Side-chain preferences of a minibinder against a DUF7736 domain-containing protein

The target is a DUF7736 domain-containing protein, or possibly one domain of it, with this sequence: MTSSRKEFPMATVLTVVTGTFLVPLQQVQDLVQHMTGGPVPPHLIRQASRACRDYLREQYGWMAGVSLNPDEEDSAKWLAYWEKERGATMGVPVMPQGRFVIADPIAEFAKAGGFGGDQ

Its site includes a largely nonpolar stretch from F21 to L25, a loop and helix from P42 to Q47, and a region near the C-terminus from P105 to G116.

The starting design is a 73-residue minibinder: SLFEKVKKKIERLKKRFEDAGFDDIKDNVEYYESYNEFIADEEDAVKEVNEALDHIEKVLDKFKKLQEKKKKQ

Computed backbone of the complex, before any changes:
Amino acid sequence: MTSSRKEFPMATVLTVVTGTFLVPLQQVQDLVQHMTGGPVPPHLIRQASRACRDYLREQYGWMAGVSLNPDEEDSAKWLAYWEKERGATMGVPVMPQGRFVIADPIAEFAKAGGFGGDQ
Amino acid sequence: SLFEKVKKKIERLKKRFEDAGFDDIKDNVEYYESYNEFIADEEDAVKEVNEALDHIEKVLDKFKKLQEKKKKQ
């Protein structure tokens, strides 16, 4: 199994790690699609992003303690601190095949017979 | 404004998914709600969010059509 690394801005990585937006959505989508190895449609972006967050926290121990509350912290100063400590960019791996399988829940639900009429 | 229309669309979609019991897709609506708060009323970014929400709504509509087909069988 081959792992390929691609450089991403630390701000983009930390958006995924914290769940707090620091960059435009397209940059987050680029990172998530790199890590998952394929296109991620709008109705699956949160599940894919959460899987990426979990994987990053497993691979980079320092990320497990990283959080941001934008109501209590200046996000720009917070980000500048982490960029100084960890770099303006970092190499990000592709997740192993099978770690996250993008399955459209509504399509899978429809195939399986769905939420019958009794709801 | 488009920004206000998008905010209303977010609330409507959250309710539709909650009523349908499909929490995974509801979470994606909440993701775009969070992004919409980040971008405020920036026109191009709000348009991007609106297009994503329309995609999500089409997914729900497809689900509803399949649900209606099963009731007729």

It meets the target mainly through helices 2 and 3. Each mutant is ranked against the template, meaning the best design so far. Every structure and binding outcome here comes from computation, not from experiment.

1. What happens to binding with A20L+Y31F? It is predicted to stay roughly unchanged, so the starting design remains the template. Binder position 20, in helix 1, has no lasting target contact as either residue. In helix 2, F31 lies against target F21, L25, I45 and R46 just as the tyrosine does, which suggests that the hydroxyl is dispensable.

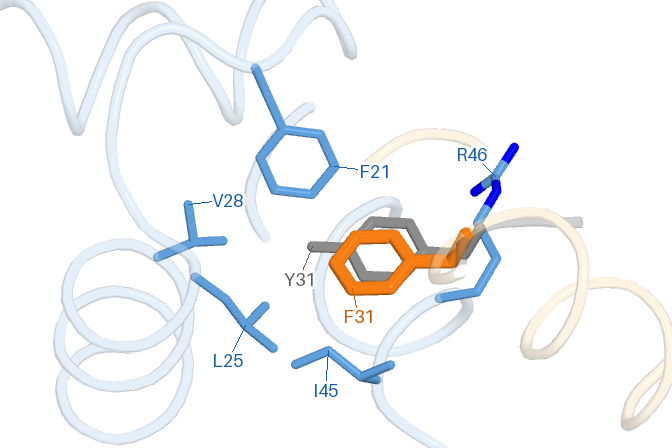
Y31F is shown beside target F21, L25, I45 and R46, with the old side chain gray, the new one orange and target residues blue. Dashes in these pictures mark polar contacts in a single prediction; only those that persist from model to model count as bonds in the text.

2. Is I39S likely to strengthen binding? No, it is predicted to be neutral and is not kept. Neither side chain at this helix 2 position steadily touches the target. Elsewhere, binder D27 loses its salt bridge to target R46 and binder K70 leaves target G113, at no evident cost.

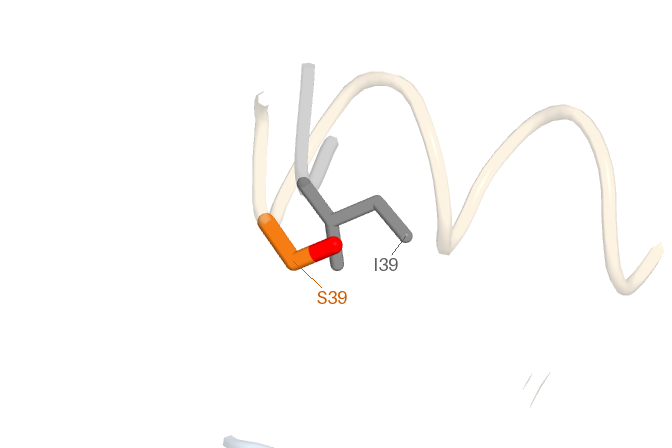
I39S is shown with no target residue near enough to draw.

3. Which direction does binding move with Y31M+Y32F+Y35K? Sharply downward in the prediction, so the template stays. The three helix 2 tyrosines together cover target F21, P24, L25, P42, I45 and R46, and binder Y35 hydrogen-bonds to the backbone of target L25. The mutant cannot be placed reliably. Losing rings and adding charge over a largely nonpolar patch may be responsible, but no substitution can be singled out.

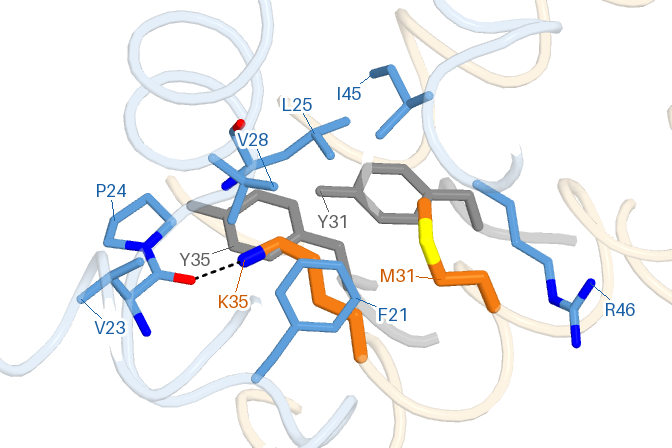
Y31M and Y35K are shown with target F21, P24, L25, I45 and R46.

4. Does Y32L hurt binding to the target? Yes, predicted binding suffers, and the mutant is set aside. Binder Y32 rests against target L25, P42 and I45, whereas the leucine mutant gives no dependable model of the complex. A flat ring probably spans these nonpolar side chains better than the shorter, branched leucine.

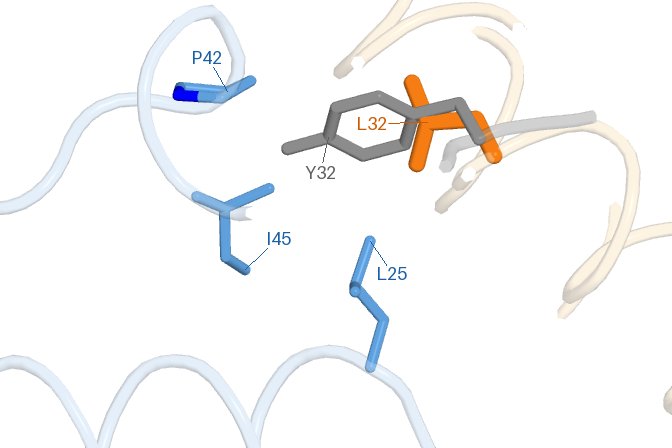
Y32L is shown with target L25, P42 and I45.

5. Is the D27F+F38D mutant predicted to be the better binder? No, it is predicted to be far worse and is dropped. In the template's helix 2, D27 pairs with target R46 and F38 covers target F21, L22 and V23. The mutant's placement is uncertain. Since the salt bridge also disappears in neutral mutants, putting a charge at binder position 38 is the likelier problem, though it is not tested alone.

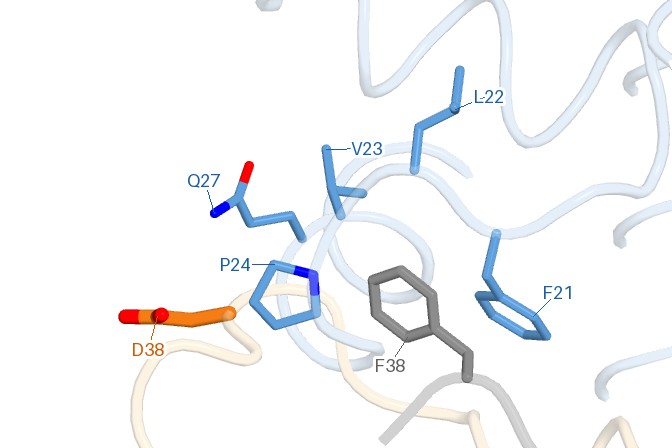
F38D is laid onto the template's pose beside target F21, L22, V23 and P24.

6. Would I56V help or hurt the interaction? Neither, according to the prediction, and the template is unchanged. Valine is one carbon smaller but still reaches target P42 and H43 from helix 3. Binder Y32 gains a hydrogen bond to the backbone of target P42, while binder N28 loses one to target Q47.

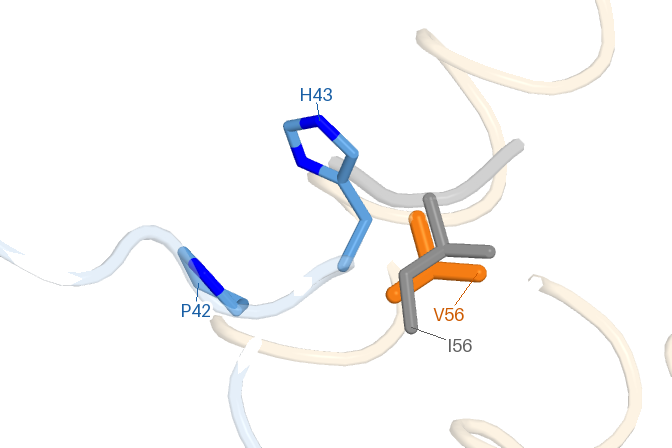
I56V is shown with target P42 and H43.

7. What happens to binding if we go with Q67K? Very little is predicted to change, so it is not adopted. In helix 3, Q67 only grazes target F115, while K67 leans on target F109. Hydrogen bonds from binder N28 to target Q47 and from binder K70 to target G113 are lost.

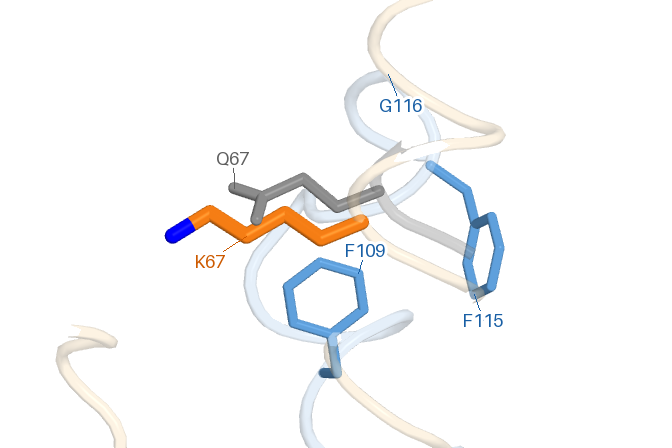
Q67K is shown with target F109, F115 and G116.

8. Is K70L likely to strengthen binding? No, the prediction is neutral, and the template stands. Near the end of helix 3, K70 touches target G113 and hydrogen-bonds to its backbone. Leucine makes a nonpolar contact with target F115 instead, apparently an even trade.

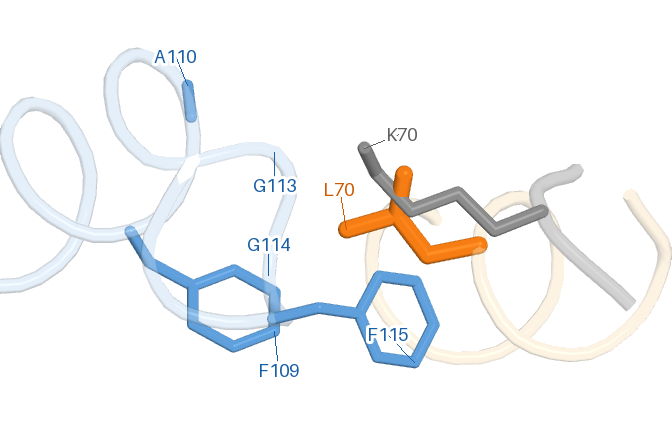
K70L is shown with target F109, G113, G114 and F115.

9. Which direction does binding move with L60H+F63Y+Q67R? Predicted binding moves upward, and this mutant becomes the template. All three positions are in helix 3. The ring at 63 shifts from target I106 and F109 to P105 and I106. Binder position 60 has no steady contact before or after, and position 67 gives up its faint touch on target F115. Several other contacts vanish, including binder I25 with target P105, so the contacts do not readily explain the gain.

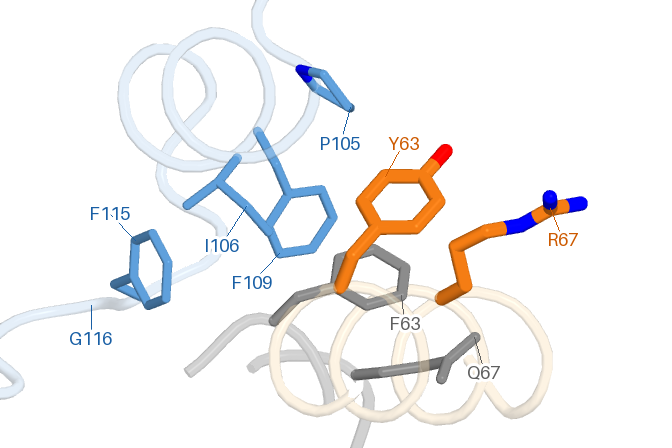
F63Y and Q67R are shown with target P105, I106, F109 and F115.

10. Does A52M+Y63I+L66I hurt binding? Yes, it is predicted to weaken, and these helix 3 substitutions are discarded. M52 meets target P42 more fully than alanine does. However, I63 keeps target P105 while losing I106, I66 loses the leucine's contact with target F109, and binder D27 comes away from target R46. Thinner coverage of the target's C-terminal region is one plausible cause.

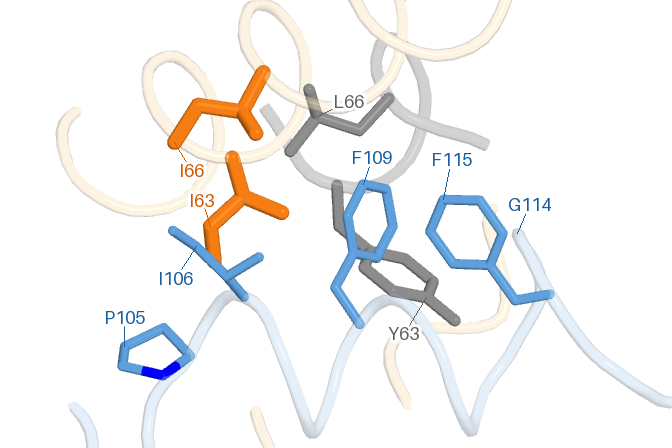
Y63I and L66I are shown with target P105, I106, F109 and F115.

11. Is Y31F+Y32F+K62E predicted to be the better binder here? No, it is predicted to be comparable, and the template holds. Both phenylalanines keep the tyrosines' partners: target F21, L25, I45 and R46 for position 31, and target L25, P42 and I45 for position 32. In helix 3, E62 loses the lysine's contact with target I106. Read alongside Y32L, this suggests that the ring matters more than the hydroxyl at binder position 32.

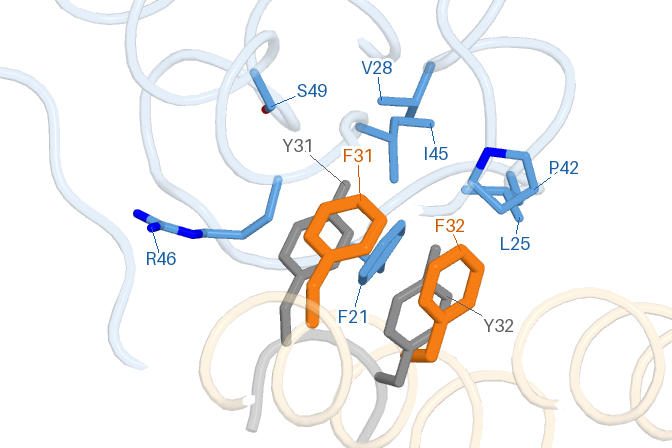
Y31F and Y32F are shown with target F21, L25, P42, I45 and R46.

12. Would Y35L+A52G+V59A help or hurt the interaction? It is predicted to hurt badly and is not kept. In the template, Y35 covers target F21, P24 and L25, while in helix 3 A52 brushes target P42 and V59 rests on target H43. No trustworthy arrangement emerges for the mutant. All three side chains shrink, and glycine can destabilize a helix, so the damage may have several sources.

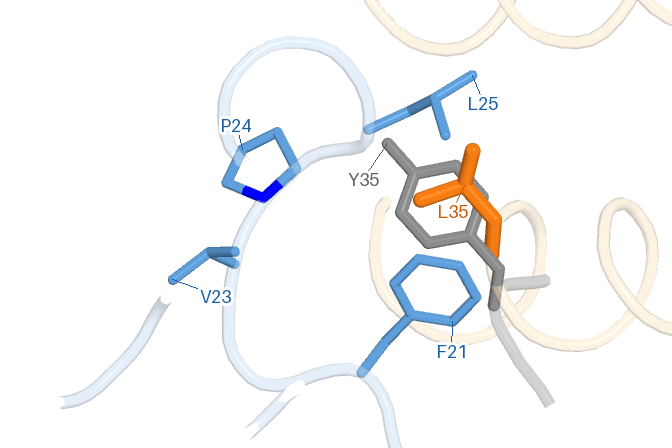
Y35L is shown with target F21, V23, P24 and L25.

13. What happens to binding with D24E? It is predicted to improve, giving a new template. In helix 2 of the previous template, D24 has no stable target contact. E24 hydrogen-bonds to target Q47 and lies against target P105, and binder F22 gains contacts with target P105 and I106. The charge is the same, so glutamate's extra reach probably makes the difference.

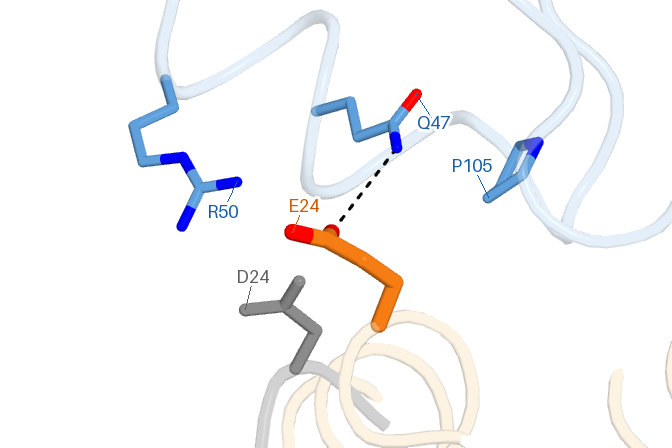
D24E is shown with target Q47, R50 and P105.

14. Is F17A+Y35A likely to strengthen binding? Yes, predicted binding improves, and both substitutions carry forward. Binder position 17, in helix 1, has no steady contact either way. A35 still touches target F21 and L25, but loses target P24 and the hydrogen bond to the L25 backbone. The binder shifts: its D27 forms a salt bridge with target R50 and its N28 engages target L44 and the I45 backbone, while its F22 and I25 lose contacts around target P105 and I106. The new seating may explain the gain, and either substitution could cause it.

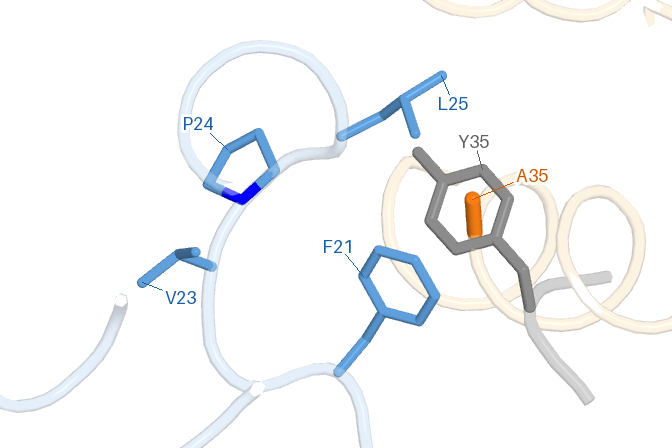
Y35A is shown with target F21, V23, P24 and L25.

15. Which direction does binding move with F22L+Y63F+R67Q? Downward, by prediction, so the template is retained. In the binder's loop, L22 loses the phenylalanine's contact with target F109. Binder Y63 hydrogen-bonds to target E108 and touches E108, F109 and A112, whereas F63 meets only target I106 and F109. Binder Q67 lacks the arginine's hydrogen bonds to the backbone of target G113 and G114. Any of these losses could contribute.

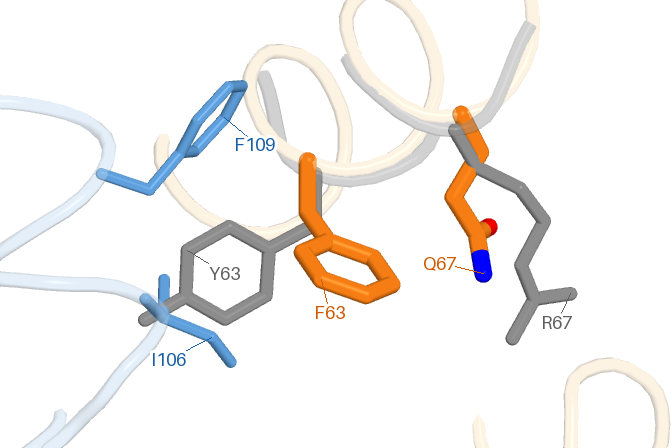
Y63F and R67Q are shown with target I106 and F109, with the old binder laid onto the new pose.

16. Does I39S hurt binding on the current template? No, it is predicted to help, and it joins the template. I39 only skims target L25, and S39 only skims target P24. Binder Y32 trades a hydrogen bond with target Q29 for one with the backbone of target P42, while binder N28 and K70 lose contact with target L44 and F115, respectively. These changes offer no clear explanation, but the neutral result in mutant 2 suggests that the effect depends on the surrounding sequence.

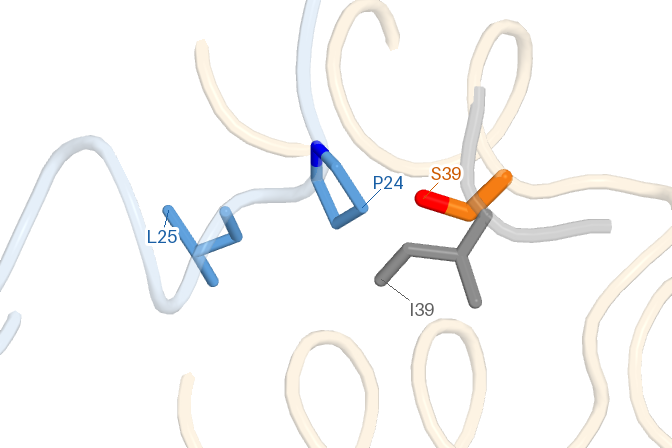
I39S is shown with target P24 and L25.

17. Is I56V+R67Q predicted to be the better binder? No, predicted binding is about the same, and neither substitution is kept. Valine preserves the isoleucine's contact with target H43. Binder R67 scarcely reaches target G116 in this template, so glutamine's lack of a steady contact appears to cost little.

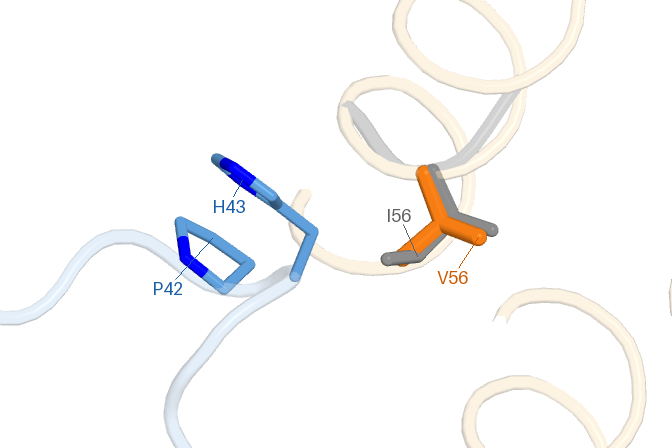
I56V is shown with target P42 and H43, with the old binder laid onto the new pose.

18. Would A35I help or hurt the interaction? It is predicted to hurt greatly, so alanine stays. Binder A35 touches target F21, and I35 touches both F21 and L25, so the contacts alone do not explain the drop. Nor does size alone, since earlier templates accommodate tyrosine. Isoleucine branches close to the backbone and may crowd the target where helix 2 now sits.

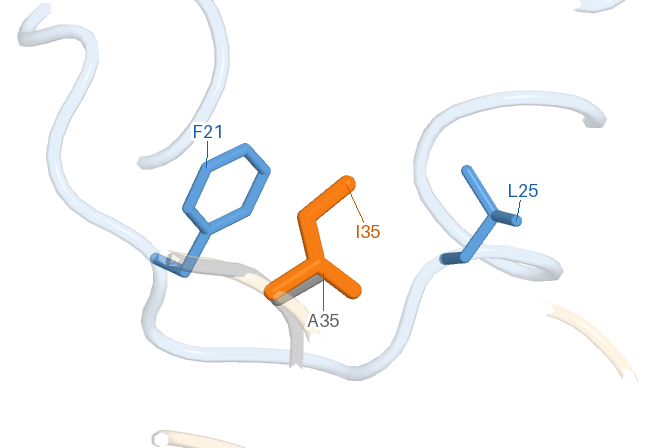
A35I is shown with target F21 and L25.

The best design overall is mutant 16, which carries F17A+D24E+Y35A+I39S+L60H+F63Y+Q67R. It is predicted to bind far better than the start, and its interface is modelled with confidence. Its sequence is: SLFEKVKKKIERLKKRAEDAGFDEIKDNVEYYESANEFSADEEDAVKEVNEALDHIEKVHDKYKKLREKKKKQ

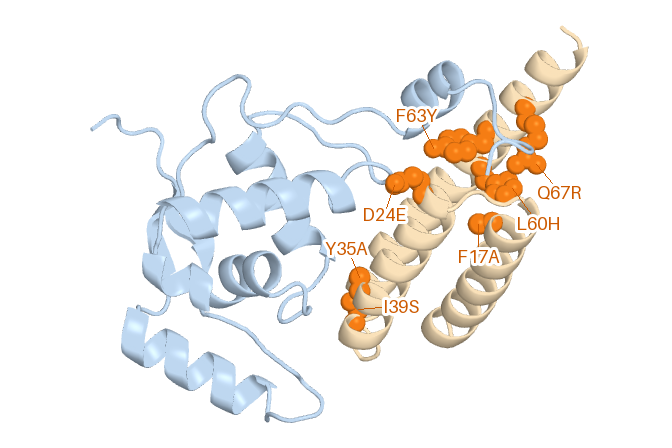
The final complex is shown with the target pale blue, the binder pale orange and the side chains that differ from the start as orange spheres.

Against this target, the predictions favor an aromatic face on binder helix 2. Position 31 covers target F21, I45 and R46, position 32 covers target L25 and P42, and position 38 lies along target F21 to P24. Tyrosine or phenylalanine serves at 31 and 32. On the same helix, glutamate is preferred to aspartate at 24, beside target P105, and alanine is strongly preferred to isoleucine at 35. Serine at 39 helps only in the later setting. Binder N28 and H55 hydrogen-bond to target H43, though neither is varied.

On binder helix 3, the favored designs set nonpolar side chains at 52, 56 and 59 against target P42, H43 and I106, with isoleucine or valine serving at 56. They also place binder Y63 against target P105 and I106 and binder L66 against target F115, although neither position is tested alone.

The predictions argue most directly against leucine at binder position 32 and isoleucine at 35. On the less certain evidence of combined substitutions, they also disfavor charge at 35 or 38 and shrinking several interface side chains at once.